User: An arginine on a helix of my target, the LPS-assembly lipoprotein LptE from Xanthomonadaceae, meets tyrosine and aspartate side chains of a 63-residue minibinder. How does the rest of the interface fit around it?

The target sequence is MTLRSLLKRAIPVALALTLTACGFHLRSALVLPPDLGPVRVVSVDRYSPLAESLAQALTRAGAVPATERTTDATVLDLMAEQWGDRPISLDELGRAQEYSLRYAVTFELRRPDGTAIVPRQTIELARDYVSNPVQAIGTEGEREILQGEMRREMVASVLRRLDAVARHATAAAAAAPTEVTPPPTSDTTTP

The starting binder is DEKYRGHIYVYLYDENGKLISSEKMPLTELLSKKEMEEVREEYREYYEEDGYKNIKIELRQYD

In silico complex, binder last:
Amino acid sequence: MTLRSLLKRAIPVALALTLTACGFHLRSALVLPPDLGPVRVVSVDRYSPLAESLAQALTRAGAVPATERTTDATVLDLMAEQWGDRPISLDELGRAQEYSLRYAVTFELRRPDGTAIVPRQTIELARDYVSNPVQAIGTEGEREILQGEMRREMVASVLRRLDAVARHATAAAAAAPTEVTPPPTSDTTTP
Amino acid sequence: DEKYRGHIYVYLYDENGKLISSEKMPLTELLSKKEMEEVREEYREYYEEDGYKNIKIELRQYD
């Protein structure tokens, strides 16, 4: 047995693991705004896959999902969700060869009292895909896969906006002068 | 009412320099020069954490 032989094999494996770990580490940085309480995702489309994916992603990020019994939920309101294709190149017959698939979502995050934590805003994504006029079935499958990927990216983009608001709010609170407020006096008798 | 003070543009490229994805988001408040640099680095980190290597972040303000 030789320690040098084990060390020679361990170095390449360790380098591969560090490269993987760098990418994996980056996904754990998102932070939700504090004190959200239960969160409900609503959409103009009752069966929105984006709304479902956002609800799941919020729960994974630490949000408490609202139920039908929840009366004071914070609302992530998906006010618009739009897909569109634009041709960006043509073949010799004037048929589209590449398309830009565009995805726009307008949303707002509101407290139960109606005030905005994240004001109404639109995020727009665009990605290109190749159209093969001879193999239209393969092109449709590629577009569907790309839509799924862009929906997941939109979920990430919305969460990044929430994280950005949370980070700004936390920094502002840390910079504010400390102010002593007397605790409220309670005269409530517990049964 | 939406009040946009600018936009954040994100451009993602493959290893050959081809644009593969773009993103546009609003800015709702004016940023100082220092704050713009902080936002640019924050957004770069977001995409680096997702494994993207060729990232361009552009901020445009209307002041």

Model: That is the target's Arg160, which the binder's helix meets through Tyr46, Tyr47 and Asp50. Alongside, the binder's second strand pairs with a target strand, forming backbone hydrogen bonds to Glu124 and Ala126. All structures and binding effects here are computed, not measured. Each round is compared with the reference, the best design up to that point.

User: Does E23F damage the interface?

Model: Yes, binding likely suffers badly. The binder's Glu23, on the pairing strand, lies against the target's Ile123 and Leu125 and hydrogen-bonds to Ser157. With phenylalanine, no reliable binding arrangement emerges. The ring cannot make that hydrogen bond and may be too bulky for the space.

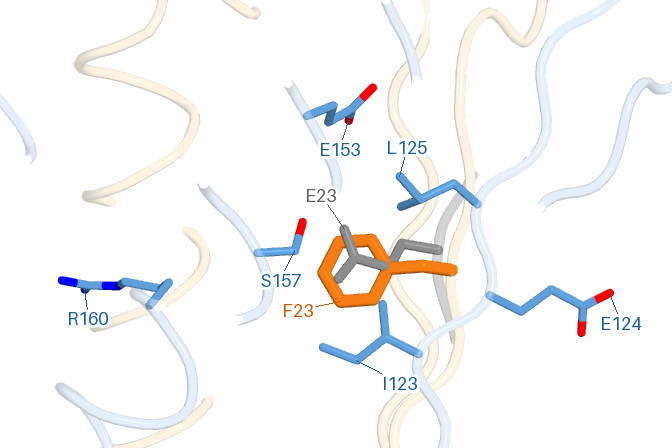
E23F near the target's Ile123, Leu125 and Ser157, with the old side chain gray, the new one orange and target residues blue. Here and below, any dashes link polar atoms that lie close in one sampled model; a bond that most other predictions lack is treated as absent in the text.

User: Is E2D/E23D/Y43F/Y46S a gain or a loss?

Model: Seemingly a large loss, and the binder cannot be placed with confidence. In the reference, its Glu2 pairs with the target's Arg120, Glu23 bonds to Ser157, Tyr43 bonds to Arg161, and Tyr46 rests against Leu30, Arg160 and Asp163. The variant shortens both acids, removes Tyr43's hydroxyl and strips away Tyr46's ring, so no single substitution can be blamed.

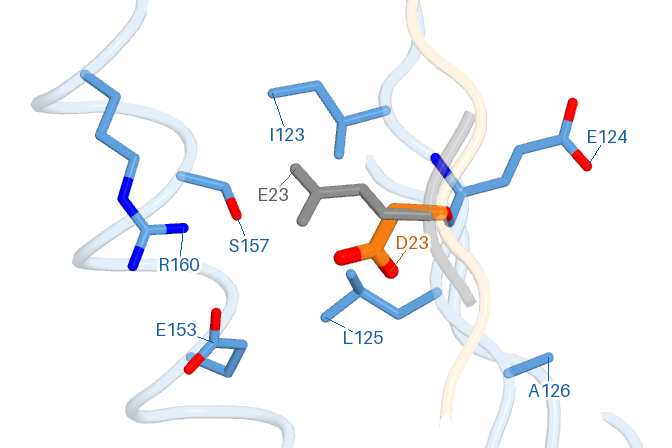
E23D laid onto the reference pose, near the target's Ile123, Leu125 and Ser157.

User: Should I expect S21Y to boost binding?

Model: No, expect a decline. The binder's Ser21, on the same strand, only grazes the target's Ala126 and Arg127. Tyrosine reaches Leu125, Arg127 and Glu153, and salt bridges appear elsewhere, but the binder's Lys24 stops resting against Glu124 and its Pro26 loses a backbone hydrogen bond to Arg161. The ring may gain its contacts by unsettling the strand farther along.

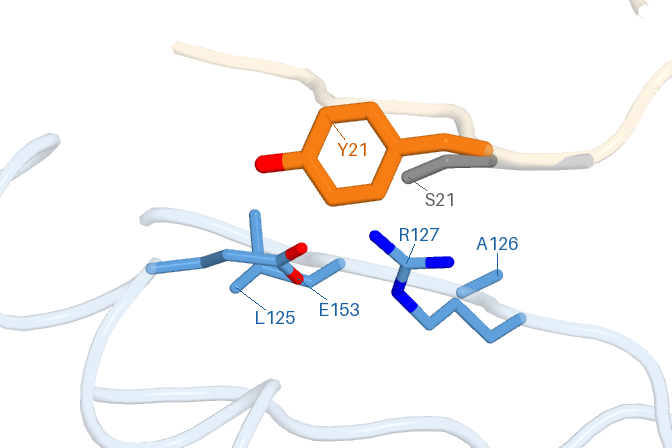
S21Y beside the target's Leu125, Ala126, Arg127 and Glu153.

User: Verdict on E49D?

Model: Predicted to be beneficial. Glu49, on the binder's helix, only brushes the target's Arg27 and Ala29. Aspartate settles against Arg27 and forms a salt bridge, perhaps because the shorter chain positions the charge better. The binder's Glu42 also gains a bridge to Arg167, while its Met25 loses touch with Ile123. E49D enters the reference.

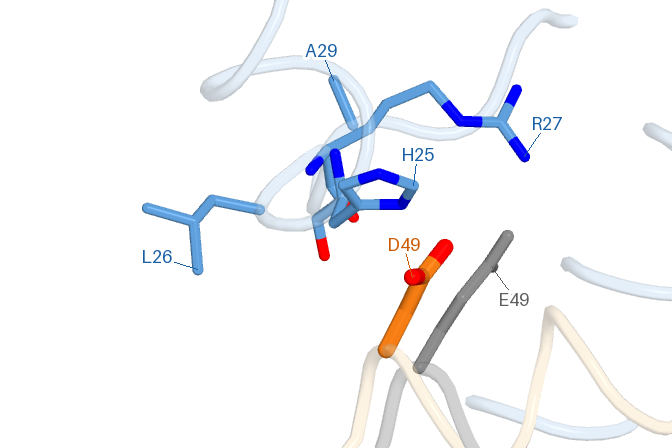
E49D near the target's Arg27 and Ala29.

User: With Y47D, is binding tightened or loosened?

Model: Greatly loosened, by the look of the prediction, which finds no dependable pose. Tyr47, on the binder's helix, both lies against the target's Arg160 and hydrogen-bonds to it. An acid might seem a natural partner for arginine, but aspartate is short and probably cannot replace the broad surface of the ring.

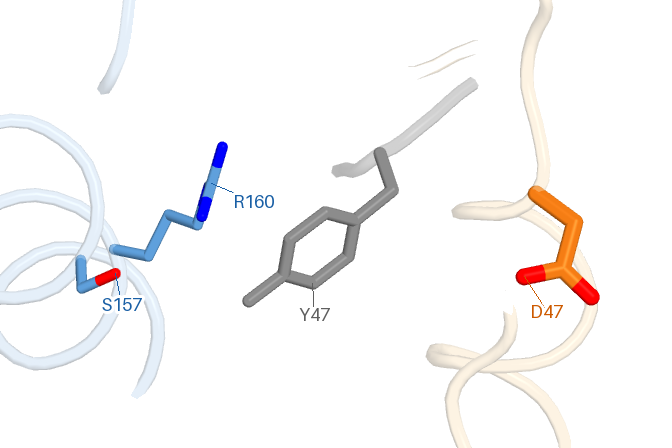
Y47D laid onto the reference pose, near the target's Ser157 and Arg160.

User: Does S21L make this a better or a worse binder?

Model: A better binder, as modelled. The binder's Ser21 touches the target's Arg127 in this reference, whereas leucine leans on Glu153. The binder's Glu23 trades its contact with Ile123 for one with Glu153 and a salt bridge to Arg160, and its Met25 regains Ile123. Leucine may add nonpolar surface without the crowding that tyrosine appears to cause. S21L joins E49D in the reference.

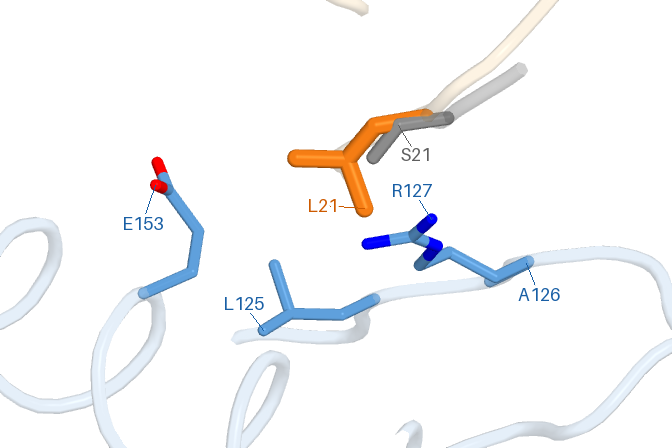
S21L beside the target's Leu125, Arg127 and Glu153.

User: Does L21V/E42R/E45Q/Y47I harm the interface?

Model: Yes, binding likely suffers severely, and no credible complex is found. On the binder's strand, valine shortens the side chain touching the target's Glu153. On its helix, Arg42 brings positive charge toward Arg167, Gln45 gives up the charge that paired with that arginine, and Ile47 lacks the ring and hydroxyl that engaged Arg160. Any of these could contribute.

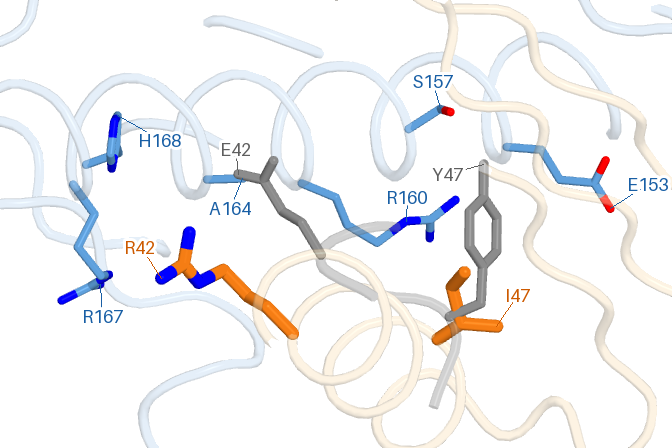
E42R and Y47I near the target's Arg160, Ala164 and Arg167.

User: Is S22R/E42N/Y47L/D49N a gain or a loss?

Model: Seemingly neither; the prediction is a wash. On the binder's strand, Arg22 keeps serine's backbone bond to the target's Ala126 and adds a hydrogen bond to Ser100 and a salt bridge to Asp128. On its helix, Asn42 lets go of Ala164 and Arg167, Leu47 only skims Arg160, and Asn49 draws back from Arg27 and Ser28. Gains may offset losses, so Tyr47 is replaceable in at least this combination. The reference stays.

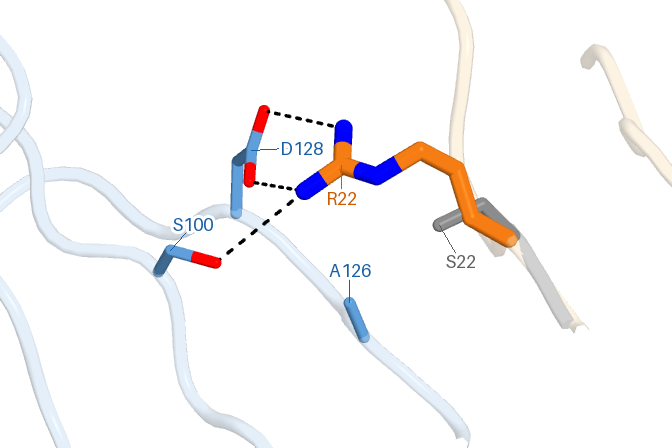
S22R with the target's Ser100, Ala126 and Asp128.

User: Should I expect a boost from S32N?

Model: No, expect essentially no change. Position 32 lies in a binder loop, where neither serine nor asparagine keeps a lasting hold on the target. The binder's Met25 slips off the target's Ile123, at no evident cost. The substitution is not kept.

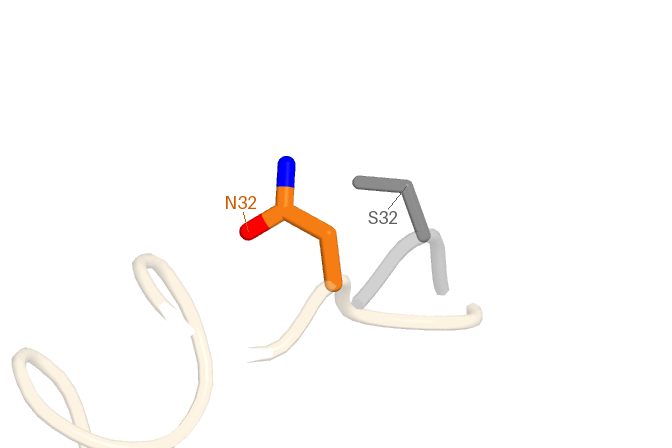
S32N, with no target residue close enough to draw.

User: Verdict on M25F?

Model: Detrimental, according to the prediction. Met25, on the binder's pairing strand, touches the target's Ile123 and Arg161, while phenylalanine keeps only Arg161. The binder's Tyr4 and Tyr46 also lose hydrogen bonds to the backbone of Thr122 and Arg160, respectively, and its Asp50 nears the like-charged Glu153. Since losing Ile123 was harmless in the previous round, these wider disturbances, perhaps caused by the rigid ring, are the likelier explanation.

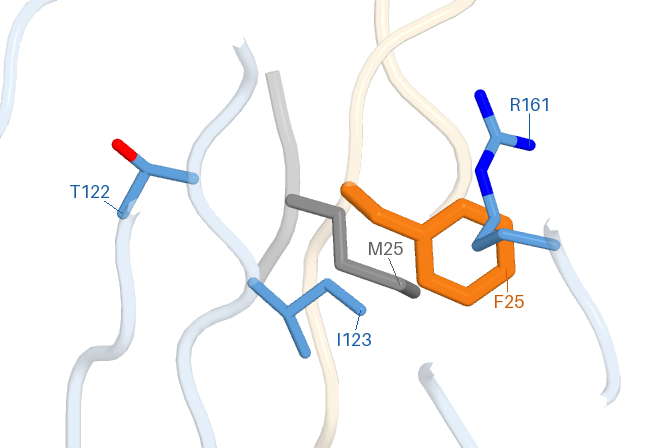
M25F beside the target's Thr122, Ile123 and Arg161.

User: Does E23K tighten or loosen binding?

Model: It looks to loosen it sharply, with no trustworthy pose predicted. The binder's Glu23 sits close to the target's acidic Glu153, which might seem to invite a lysine. But the glutamate also bonds to Ser157 and forms a salt bridge with Arg160. Reversing the charge probably turns that attraction into repulsion.

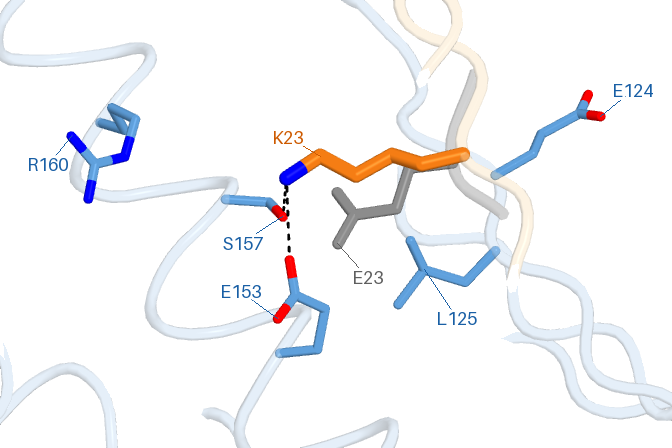
E23K among the target's Leu125, Glu153, Ser157 and Arg160.

User: Is the binder better or worse with E2R?

Model: Neither; its predicted binding stays comparable. Glu2, in the binder's opening loop, forms a salt bridge with the target's Arg120, whereas arginine finds no consistent partner. That bridge apparently contributes little, as is common for exposed charges near a chain end. The reference keeps Glu2.

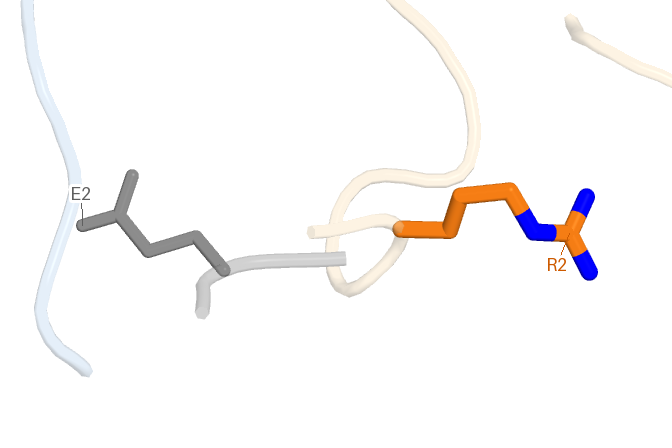
E2R, with the old binder laid onto the new pose and no target residue close enough to draw.

User: Does Y47K damage the interface?

Model: Yes, binding likely suffers heavily. Lysine forms a salt bridge with the target's Glu153, but it replaces tyrosine's hold on Arg160 with a neighboring positive charge. The binder's Glu23 also loses its bridge to Arg160, and its Met25 leaves Arg161. With both aspartate and lysine faring poorly, position 47 seems to prefer an uncharged side chain with some bulk.

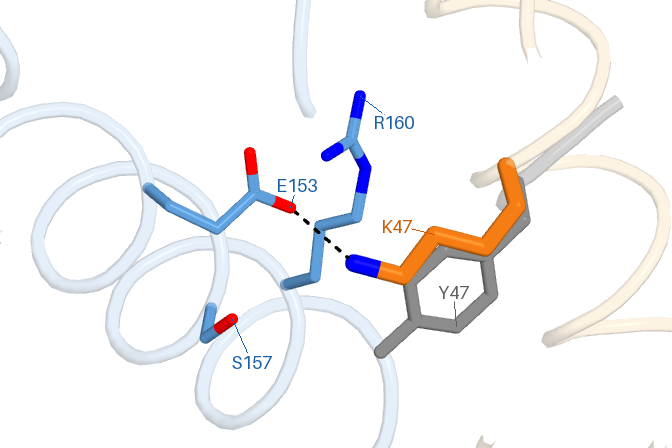
Y47K near the target's Glu153, Ser157 and Arg160.

User: Is E23D/E42Q/Y43W/Y47Q a gain or a loss?

Model: Seemingly a large loss, with no convincing placement on the target. The binder's Asp23 may fall short of the target's Ser157 and Arg160, and its Gln42 removes a charge near Asp163. Trp43 replaces the tyrosine bonded to Arg161, and Gln47 removes the ring against Arg160. Both variants containing E23D fare badly, but neither isolates it.

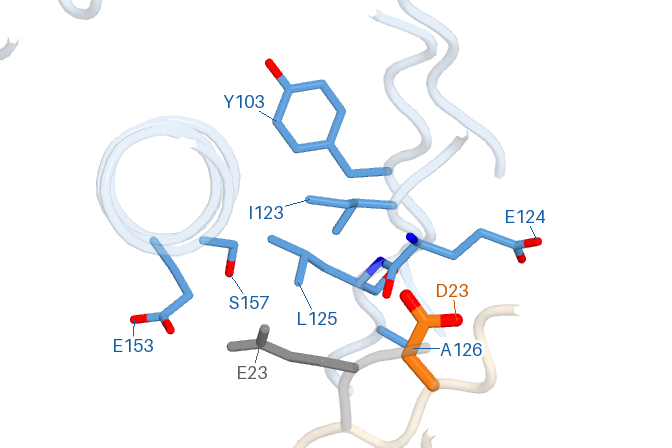
E23D laid onto the reference pose, near the target's Leu125, Glu153 and Ser157.

User: Should I expect L21W to boost binding?

Model: No, expect a steep decline. The binder's Leu21 fits against the target's Glu153, but tryptophan leaves the modelled complex unresolved. Together with the tyrosine result, this suggests room for a medium-sized aliphatic side chain, and too little for a large ring.

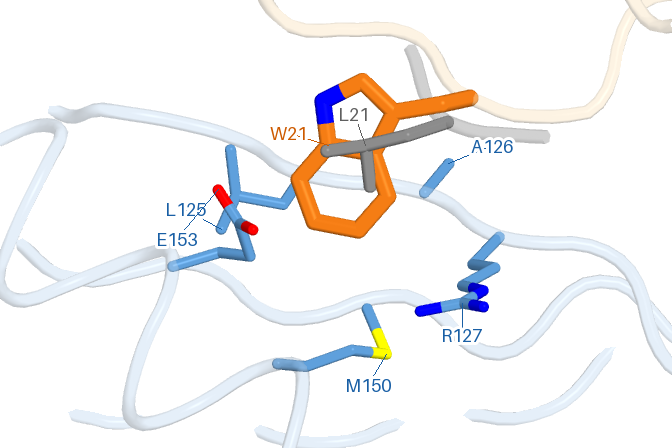
L21W near the target's Leu125, Arg127, Met150 and Glu153.

User: Verdict on H7I/I20L/V39M/E42L?

Model: Beneficial, as computed. On the binder's helix, Met39 reaches the target's Ala164, which valine did not. Leu42 keeps glutamate's contacts with Ala164 and Arg167 without placing a negative charge near Asp163. On the binder's strands, position 7 stays clear of the target and position 20 remains a glancing contact near Arg127.

The pose also shifts. The binder's Thr28 meets the target's Pro119 and hydrogen-bonds to Gln121, while its Glu2, Tyr4 and Glu23 lose contacts with Arg120, Thr122 and Glu153, respectively. Nonpolar coverage of Ala164 plausibly helps, though no substitution can be credited alone. All four enter the reference.

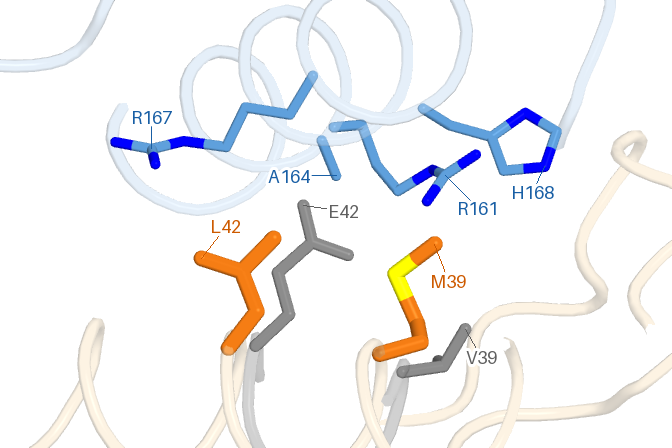
E42L and V39M near the target's Arg161, Ala164, Arg167 and His168.

User: Which design comes out best overall?

Model: This last one, carrying H7I/I20L/S21L/V39M/E42L/E49D. It is predicted to bind far better than the starting binder, and its interface is modelled with confidence.

Its sequence is DEKYRGIIYVYLYDENGKLLLSEKMPLTELLSKKEMEEMRELYREYYEDDGYKNIKIELRQYD

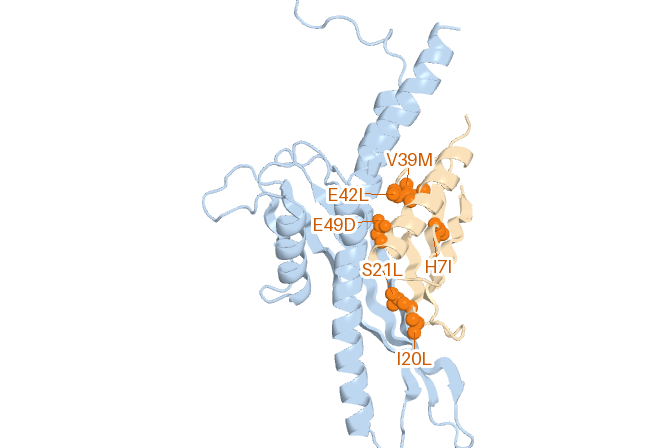
The whole final complex, with the target pale blue, the binder pale orange and side chains that differ from the start as orange spheres.

User: What does this target want from a binder?

Model: The predictions favor a strand paired through binder positions 22 and 24 with the target's Ala126 and Glu124. Along it, they prefer leucine at 21, glutamate at 23 to bond with Ser157, and flexible methionine at 25 against Ile123 and Arg161.

On the binder's helix, they favor Tyr46, Tyr47 and Asp50 around the target's Arg160, with Tyr43 bonded to Arg161, although of these only Tyr47 is tested alone. Nonpolar side chains at 39 and 42 appear to suit the surface around Ala164. Aspartate is preferred to glutamate at 49, though it is not a main contact in the final complex. Binder positions 2 and 32 seem tolerant.

The predictions argue against aromatic rings at 21, 23 and 25, lysine at 23, and either charge at 47. A new salt bridge to the target's Glu153 is not expected to repay disturbing the contacts around Arg160.